The target was an HTH cro/C1-type domain-containing protein: MMNKNSAIGSRWGEVRAELFTPEEIAESNLRVALIGELIKARQEKGITQKELEKMSGVKQPVIARMETGSTSPQLDTILKILAPLGKTLAVVPIAGK

The starting design was an 81-residue minibinder: SNYTVKELEEHPEEILEEILKKYDIDELLEKLSDEFGGDDNLIYQFIQEIVEIAKSIKPKKTKKQELKLKVFVMFYNIVVN

A model of the two together, with the target as the first chain:
Amino acid sequence: MMNKNSAIGSRWGEVRAELFTPEEIAESNLRVALIGELIKARQEKGITQKELEKMSGVKQPVIARMETGSTSPQLDTILKILAPLGKTLAVVPIAGK
Amino acid sequence: SNYTVKELEEHPEEILEEILKKYDIDELLEKLSDEFGGDDNLIYQFIQEIVEIAKSIKPKKTKKQELKLKVFVMFYNIVVN
Repeated sequence: MMNKNSAIGSRWGEVRAELFTPEEIAESNLRVALIGELIKARQEKGITQKELEKMSGVKQPVIARMETGSTSPQLDTILKILAPLGKTLAVVPIAGK
Repeated sequence: SNYTVKELEEHPEEILEEILKKYDIDELLEKLSDEFGGDDNLIYQFIQEIVEIAKSIKPKKTKKQELKLKVFVMFYNIVVN
């Protein structure tokens, strides 16, 4: 049997709105956008977290915790991991500003 | 071994840490795929937010706390079982 409480997954947008403020959701959306791009880039290149450690100089446990969201890594750490993946960060205007 | 719901409520951060050490992101994506219809971005969102849920579970009987526990129990059962 699949999960008999599967309604949570299909309704996650509604459930998360009950659990978090709009501000917390906006912050989470930003983190997901960043981390999602990192994971996709690593997977598309066919490299492991251990291989990424070798390329970036960032220890594999740090990469693993960042990819699951267990920690909020410093900006320098994020940039070191992104560089061998051909990615960087940019500052952009907030919509309506 | 499996934790009871009471243990999940009392020690959510420690239990989550064990899970995230045992299962990497690729394994979590696979295990959660059916629940989220194969949408990897939705799964990343869920995992990021389950971390925040685990940090905020308290043994208080409010509707919000009950929902947090329900979500965390679902996550545990899907990933571990």

The site ran from target Ile8, Trp12, Arg16 and Phe20, along the helix bearing Arg31, Val32 and Arg42, to Thr68. The binder met it with helix 4, flanked by helices 3 and 5. All structures and outcomes here were computed, and none was measured in a laboratory. Substitutions were always in the binder, and the partners they touched belonged to the target. Each step started from the best design so far, called the template.

Step 1 changed glutamate 52 to isoleucine, where the glutamate rested against target Phe20. The variant was predicted to match the template and was set aside. Isoleucine kept the same contact, apparently adding little.

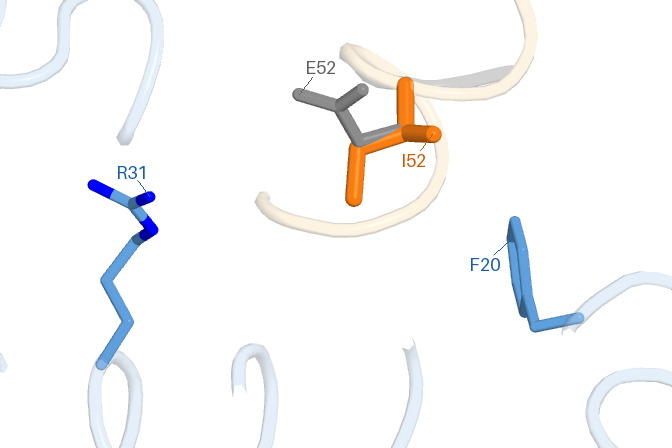
Glutamate 52 to isoleucine near target Phe20 and Arg31, with the old side chain gray, the new one orange and target residues blue. In every panel, a dashed line is a polar contact in that particular model; the text follows the consensus of the predictions, so the two can differ.

Step 2 examined glutamate 49 to aspartate. The glutamate hydrogen-bonded to target Trp12 and Ser28, touched Phe20 and formed a salt bridge with Arg16. Predicted binding was enhanced, and this became the template. Aspartate kept all these partners except Ser28, perhaps holding its charge in place with less flexibility to lose.

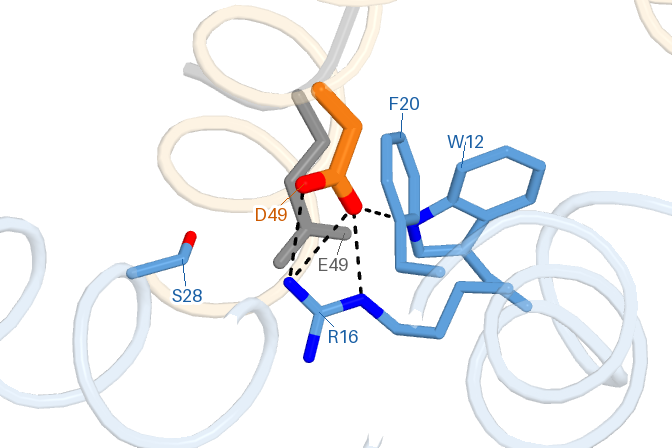
Glutamate 49 to aspartate among target Trp12, Arg16, Phe20 and Ser28.

Step 3 paired phenylalanine 36 to proline with tyrosine 44 to phenylalanine. The former had covered target Gly9 and Trp12, the latter Gly36 and Ile39. The pair greatly reduced modelled binding. Phe44 kept its packing and added Ile35, but Pro36 lost contact and neighbouring binder Glu35 lost its bonds to the target backbone, making the helix-disrupting proline the likelier cause.

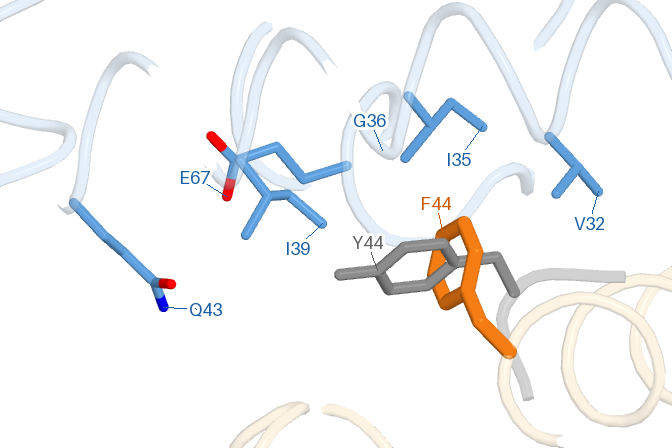
Tyrosine 44 to phenylalanine near target Ile35, Gly36 and Ile39.

Step 4 changed glutamate 35 to leucine, where the glutamate hydrogen-bonded to the backbone of target Ile8 and Gly9. The predicted hold was neither tighter nor looser, so the template stayed. Leucine lay against Asn5, Ile8 and Gly9, possibly offsetting the lost bonds with packing.

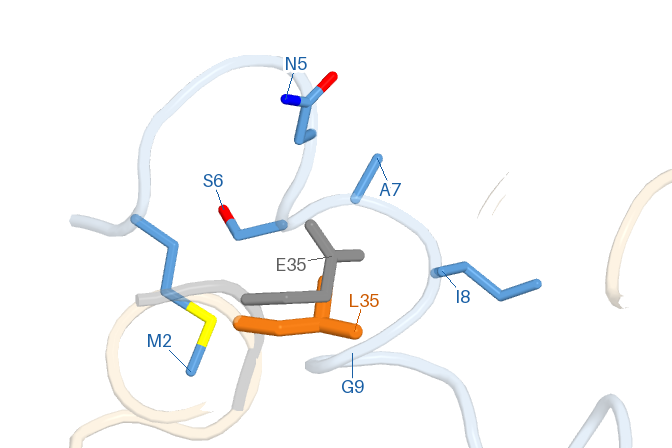
Glutamate 35 to leucine beside target Asn5, Ile8 and Gly9.

Step 5 changed lysine 64 to glutamine, at a contact with target Leu19. The template was matched in the prediction and was retained. Glutamine instead hydrogen-bonded to the backbone of target Glu18, seemingly an even trade.

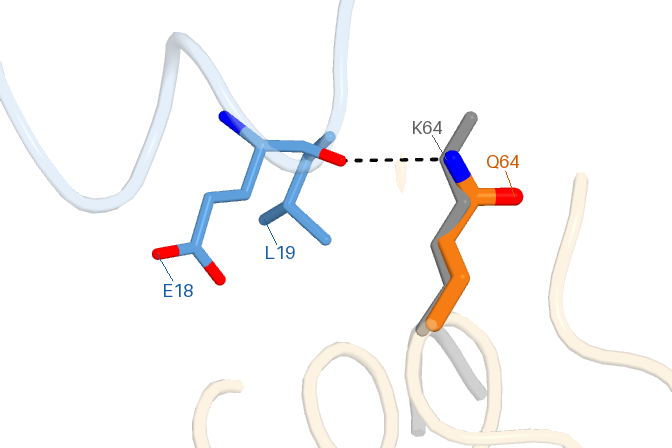
Lysine 64 to glutamine beside target Glu18 and Leu19.

Step 6 examined leucine 29 to threonine with glutamine 48 to leucine. The old leucine grazed target Gln43, while the glutamine hydrogen-bonded to Arg31 and touched Val32. Computed binding was enhanced, and both were carried forward. Thr29 made no lasting contact, whereas Leu48 settled against Ser28, Arg31, Val32 and Gly69, suggesting that this patch suited a nonpolar side chain.

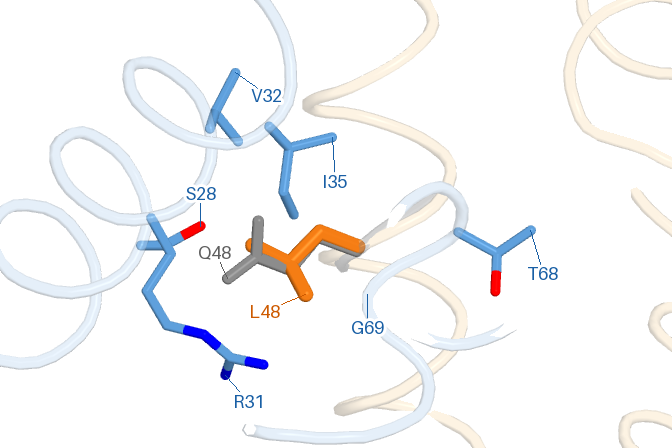
Glutamine 48 to leucine among target Ser28, Arg31, Val32 and Gly69.

Step 7 changed glutamine 45 to tyrosine. The glutamine hydrogen-bonded to target Arg16 and Asn29 and touched Val32. The substitution sharply reduced predicted binding. Tyrosine lay against Asn29 and Val32 without either bond, so its ring probably made a poor replacement for those polar contacts.

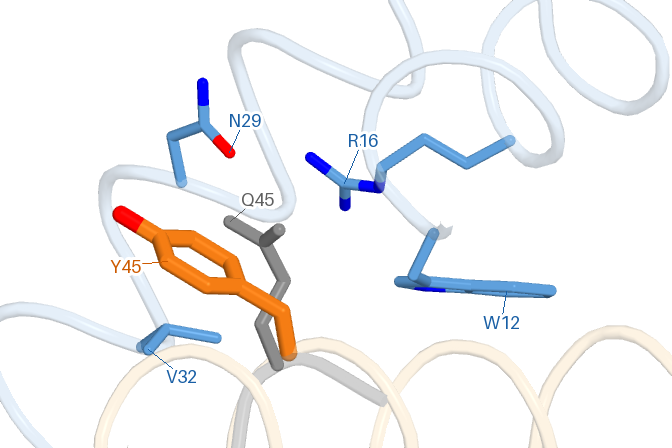
Glutamine 45 to tyrosine near target Arg16, Asn29 and Val32.

Step 8 combined aspartate 26 to tyrosine, phenylalanine 36 to proline, phenylalanine 46 to serine and methionine 74 to isoleucine. The aspartate bonded to target Arg42 and Gln43, and the others covered Ile8, Gly9 and Trp12. The modelled hold was far looser. The binder shifted, Tyr26 replaced the Arg42 salt bridge with a hydrogen bond, Pro36 and Ser46 lost contact, and Ile74 only brushed Ala7. Stripping aromatic rings from around Trp12 plausibly contributed.

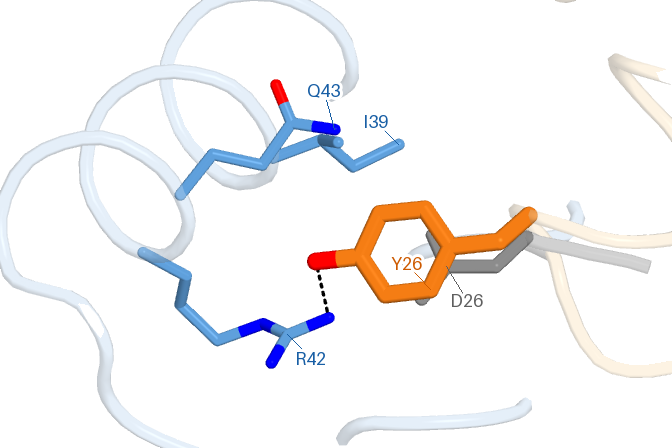
Aspartate 26 to tyrosine beside target Ile39, Arg42 and Gln43.

Step 9 joined leucine 48 to proline with aspartate 49 to asparagine. The leucine occupied the patch around target Val32, and the aspartate bonded to Trp12, Arg16 and Ser28. The template was predicted to remain the better binder. Pro48 reached only Gly69, and Asn49 hydrogen-bonded to Arg16 without a salt bridge. Lost packing, lost charge or a strained helix could each have mattered.

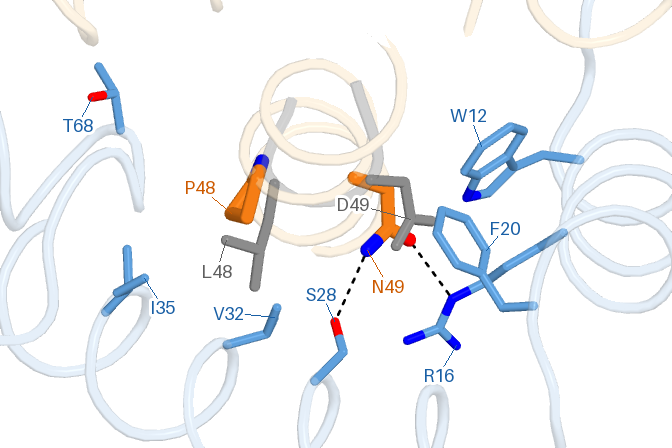
Leucine 48 to proline and aspartate 49 to asparagine near target Trp12, Arg16 and Val32.

Step 10 examined glutamine 45 to glutamate, leucine 48 to phenylalanine, lysine 68 to arginine and lysine 70 to glutamate. The glutamine bonded to target Arg16 and Asn29, the leucine covered the Val32 patch, Lys68 grazed Leu19, and Lys70 had no stable partner. Predicted binding was enhanced, and all four entered the template. Glu45 formed a salt bridge with Arg16, and Phe48 extended the packing to Ile35 and Thr68. These looked more important than Arg68 resting on Leu19 or Glu70 brushing Met1, though this step could not separate them.

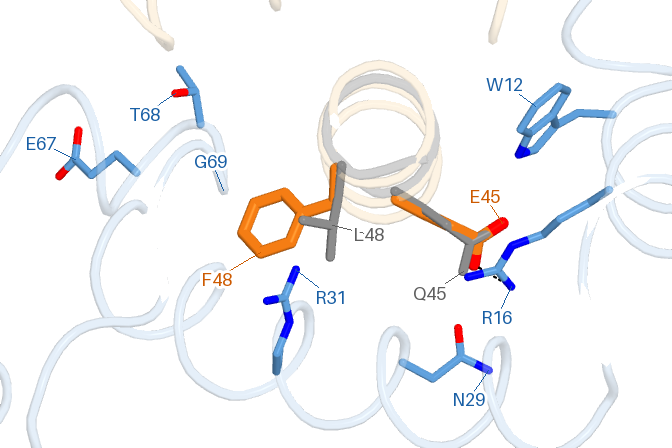
Leucine 48 to phenylalanine and glutamine 45 to glutamate near target Arg16, Arg31 and Thr68.

Step 11 combined aspartate 24 to asparagine, aspartate 26 to asparagine, tyrosine 44 to lysine and valine 51 to isoleucine. Asp24 grazed target Gln49, Asp26 bonded to Arg42 and Gln43, Tyr44 covered Gly36 and Ile39, and Val51 met Gly69 and Ser70. The variant greatly reduced computed binding. Neither asparagine held a contact, Lys44 only skimmed Val32, and Ile51 kept Gly69. Losing the salt bridge and ring together probably loosened this flank.

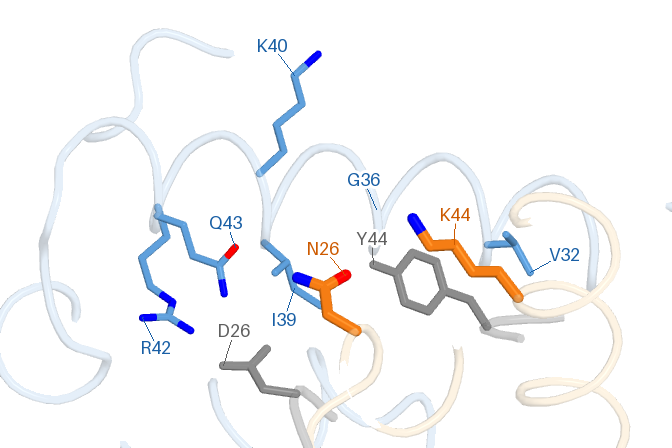
Tyrosine 44 to lysine and aspartate 26 to asparagine near target Gly36, Ile39 and Arg42.

Step 12 changed leucine 28 to valine, phenylalanine 46 to glycine, isoleucine 53 to valine and isoleucine 78 to threonine. Phe46 lay against target Ile8 and Trp12, and Ile53 against Leu19 and Phe20, while Leu28 grazed Thr68 and Ile78 grazed Ile8. The expected hold was much looser. Gly46 scarcely reached Trp12, Val53 lost Leu19, and the others lost contact, suggesting an underfilled hydrophobic interface.

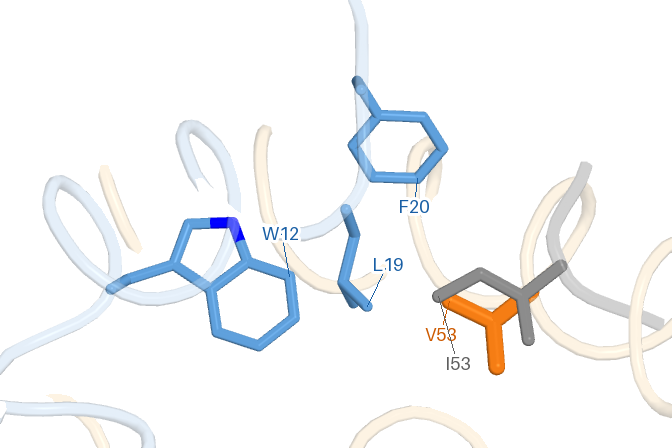
Isoleucine 53 to valine beside target Trp12, Leu19 and Phe20.

Step 13 changed phenylalanine 48 to aspartate, where the ring touched target Arg31, Val32, Ile35, Thr68 and Gly69. The template stayed the better predicted binder. Aspartate gained a salt bridge to Arg31 and a hydrogen bond to Ser28, which apparently could not repay the lost packing.

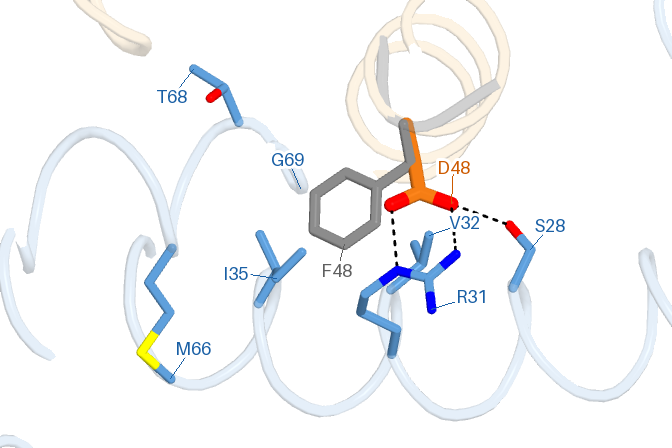
Phenylalanine 48 to aspartate among target Ser28, Arg31, Val32 and Ile35.

Step 14 examined glutamate 70 to lysine, reverting a residue that brushed target Met1. Modelled binding was essentially unaffected, and the template kept glutamate. Lysine only grazed Ile8, suggesting that this position had contributed little in step 10.

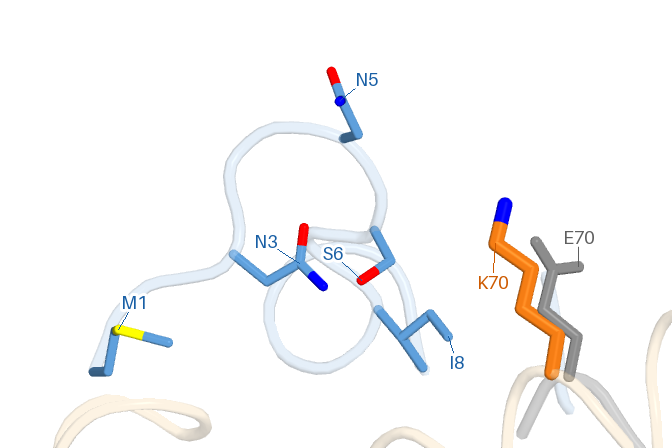
Glutamate 70 to lysine near target Met1 and Ile8.

Step 15 combined lysine 6 to glutamate, leucine 20 to phenylalanine, phenylalanine 46 to tyrosine and valine 51 to threonine. Lys6 had no stable partner, Leu20 touched target Thr68, Phe46 met Ile8 and Trp12, and Val51 met Gly69 and Ser70. The variant did essentially nothing to predicted binding and was set aside. Glu6 stayed free and Tyr46 preserved the aromatic packing. Binder Phe20 added Ser70 while Thr51 drew back, possibly cancelling out.

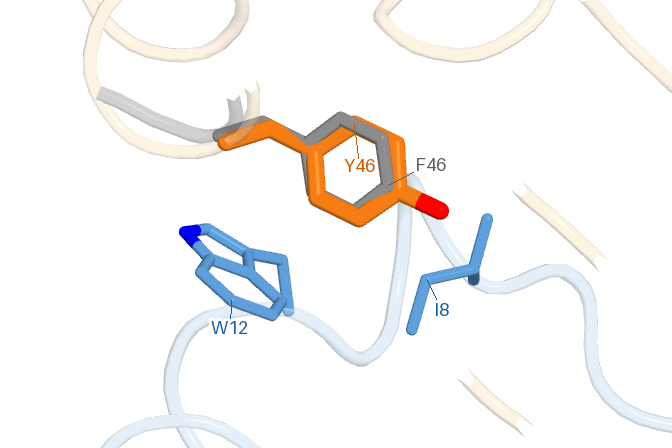
Phenylalanine 46 to tyrosine beside target Ile8 and Trp12.

Step 16 paired glutamate 45 to histidine with glutamate 52 to lysine. The former had a salt bridge to target Arg16, and the latter touched Phe20. The computed hold was looser. His45 hydrogen-bonded to Arg16 and Asn29, and Lys52 still met Phe20. The missing salt bridge was a likely cause, although the charge reversal at 52 could have contributed.

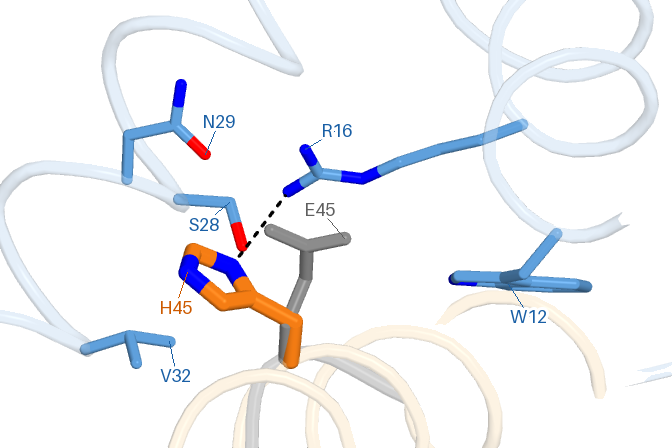
Glutamate 45 to histidine near target Arg16, Asn29 and Val32.

Step 17 changed isoleucine 25 to threonine, aspartate 26 to arginine, isoleucine 47 to serine and phenylalanine 48 to leucine. Ile25 touched target Ile39, Glu67 and Thr68, Asp26 paired with Arg42, and Ile47 and Phe48 both met Thr68. The template was predicted to be the far better binder. Thr25, Arg26 and Ser47 all lost contact, Leu48 covered less, and binder Tyr44 left Gly36 and Ile39. Lost packing and repulsion from Arg42 plausibly acted together.

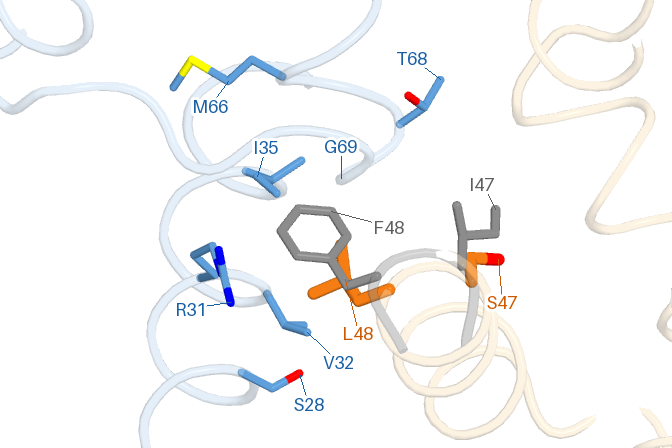
Phenylalanine 48 to leucine and isoleucine 47 to serine near target Val32, Ile35 and Thr68.

Step 18 examined phenylalanine 48 to tryptophan with lysine 64 to arginine. The ring filled the patch between target Val32 and Thr68, and the lysine skimmed Glu18 and Leu19. Predicted binding was diminished. Both new residues kept their partners, and Trp48 added a hydrogen bond to the Glu67 backbone. Binder Phe36 lost Ile8, but it had also done so in neutral steps, so the contacts did not explain the result.

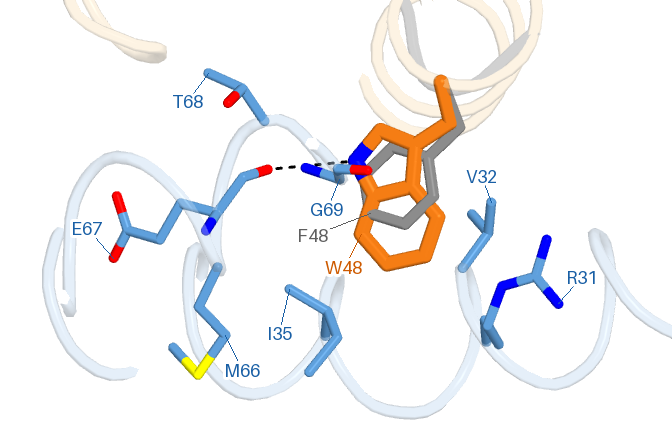
Phenylalanine 48 to tryptophan among target Val32, Ile35, Glu67 and Thr68.

The best design overall was the template from step 10: SNYTVKELEEHPEEILEEILKKYDIDELTEKLSDEFGGDDNLIYEFIFDIVEIAKSIKPKKTKKQELRLEVFVMFYNIVVN

It carried Thr29, Glu45, Phe48, Asp49, Arg68 and Glu70 in place of the starting residues. Its interface was modelled with confidence, and it was predicted to bind far better than the start.

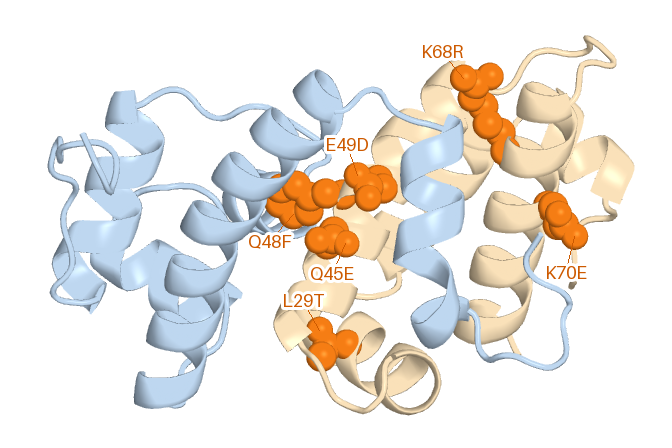
The final complex, with the target pale blue, the binder pale orange and side chains that differ from the start as orange spheres.

The predictions favored a binder whose helix 4 offered target Arg16 acidic partners, glutamate at 45 and aspartate at 49, and placed phenylalanine at 48 against target Val32, Ile35 and Thr68. Aspartate at 48 and tyrosine at 45 each fared worse on their own. Evidence from combined substitutions, and so less certain, favored aromatic rings at binder 36 and 46 around target Ile8 and Trp12, a ring at 44 over target Gly36 and Ile39, aspartate at 26 facing target Arg42, and isoleucines at 25, 47 and 53. It also argued against proline in the interface helices, shrinking the hydrophobic contact residues, neutralizing the salt bridges and enlarging position 48 to tryptophan. Binder positions 35, 52, 64 and 70 each tolerated the substitution tried there alone, and appeared the freest to vary.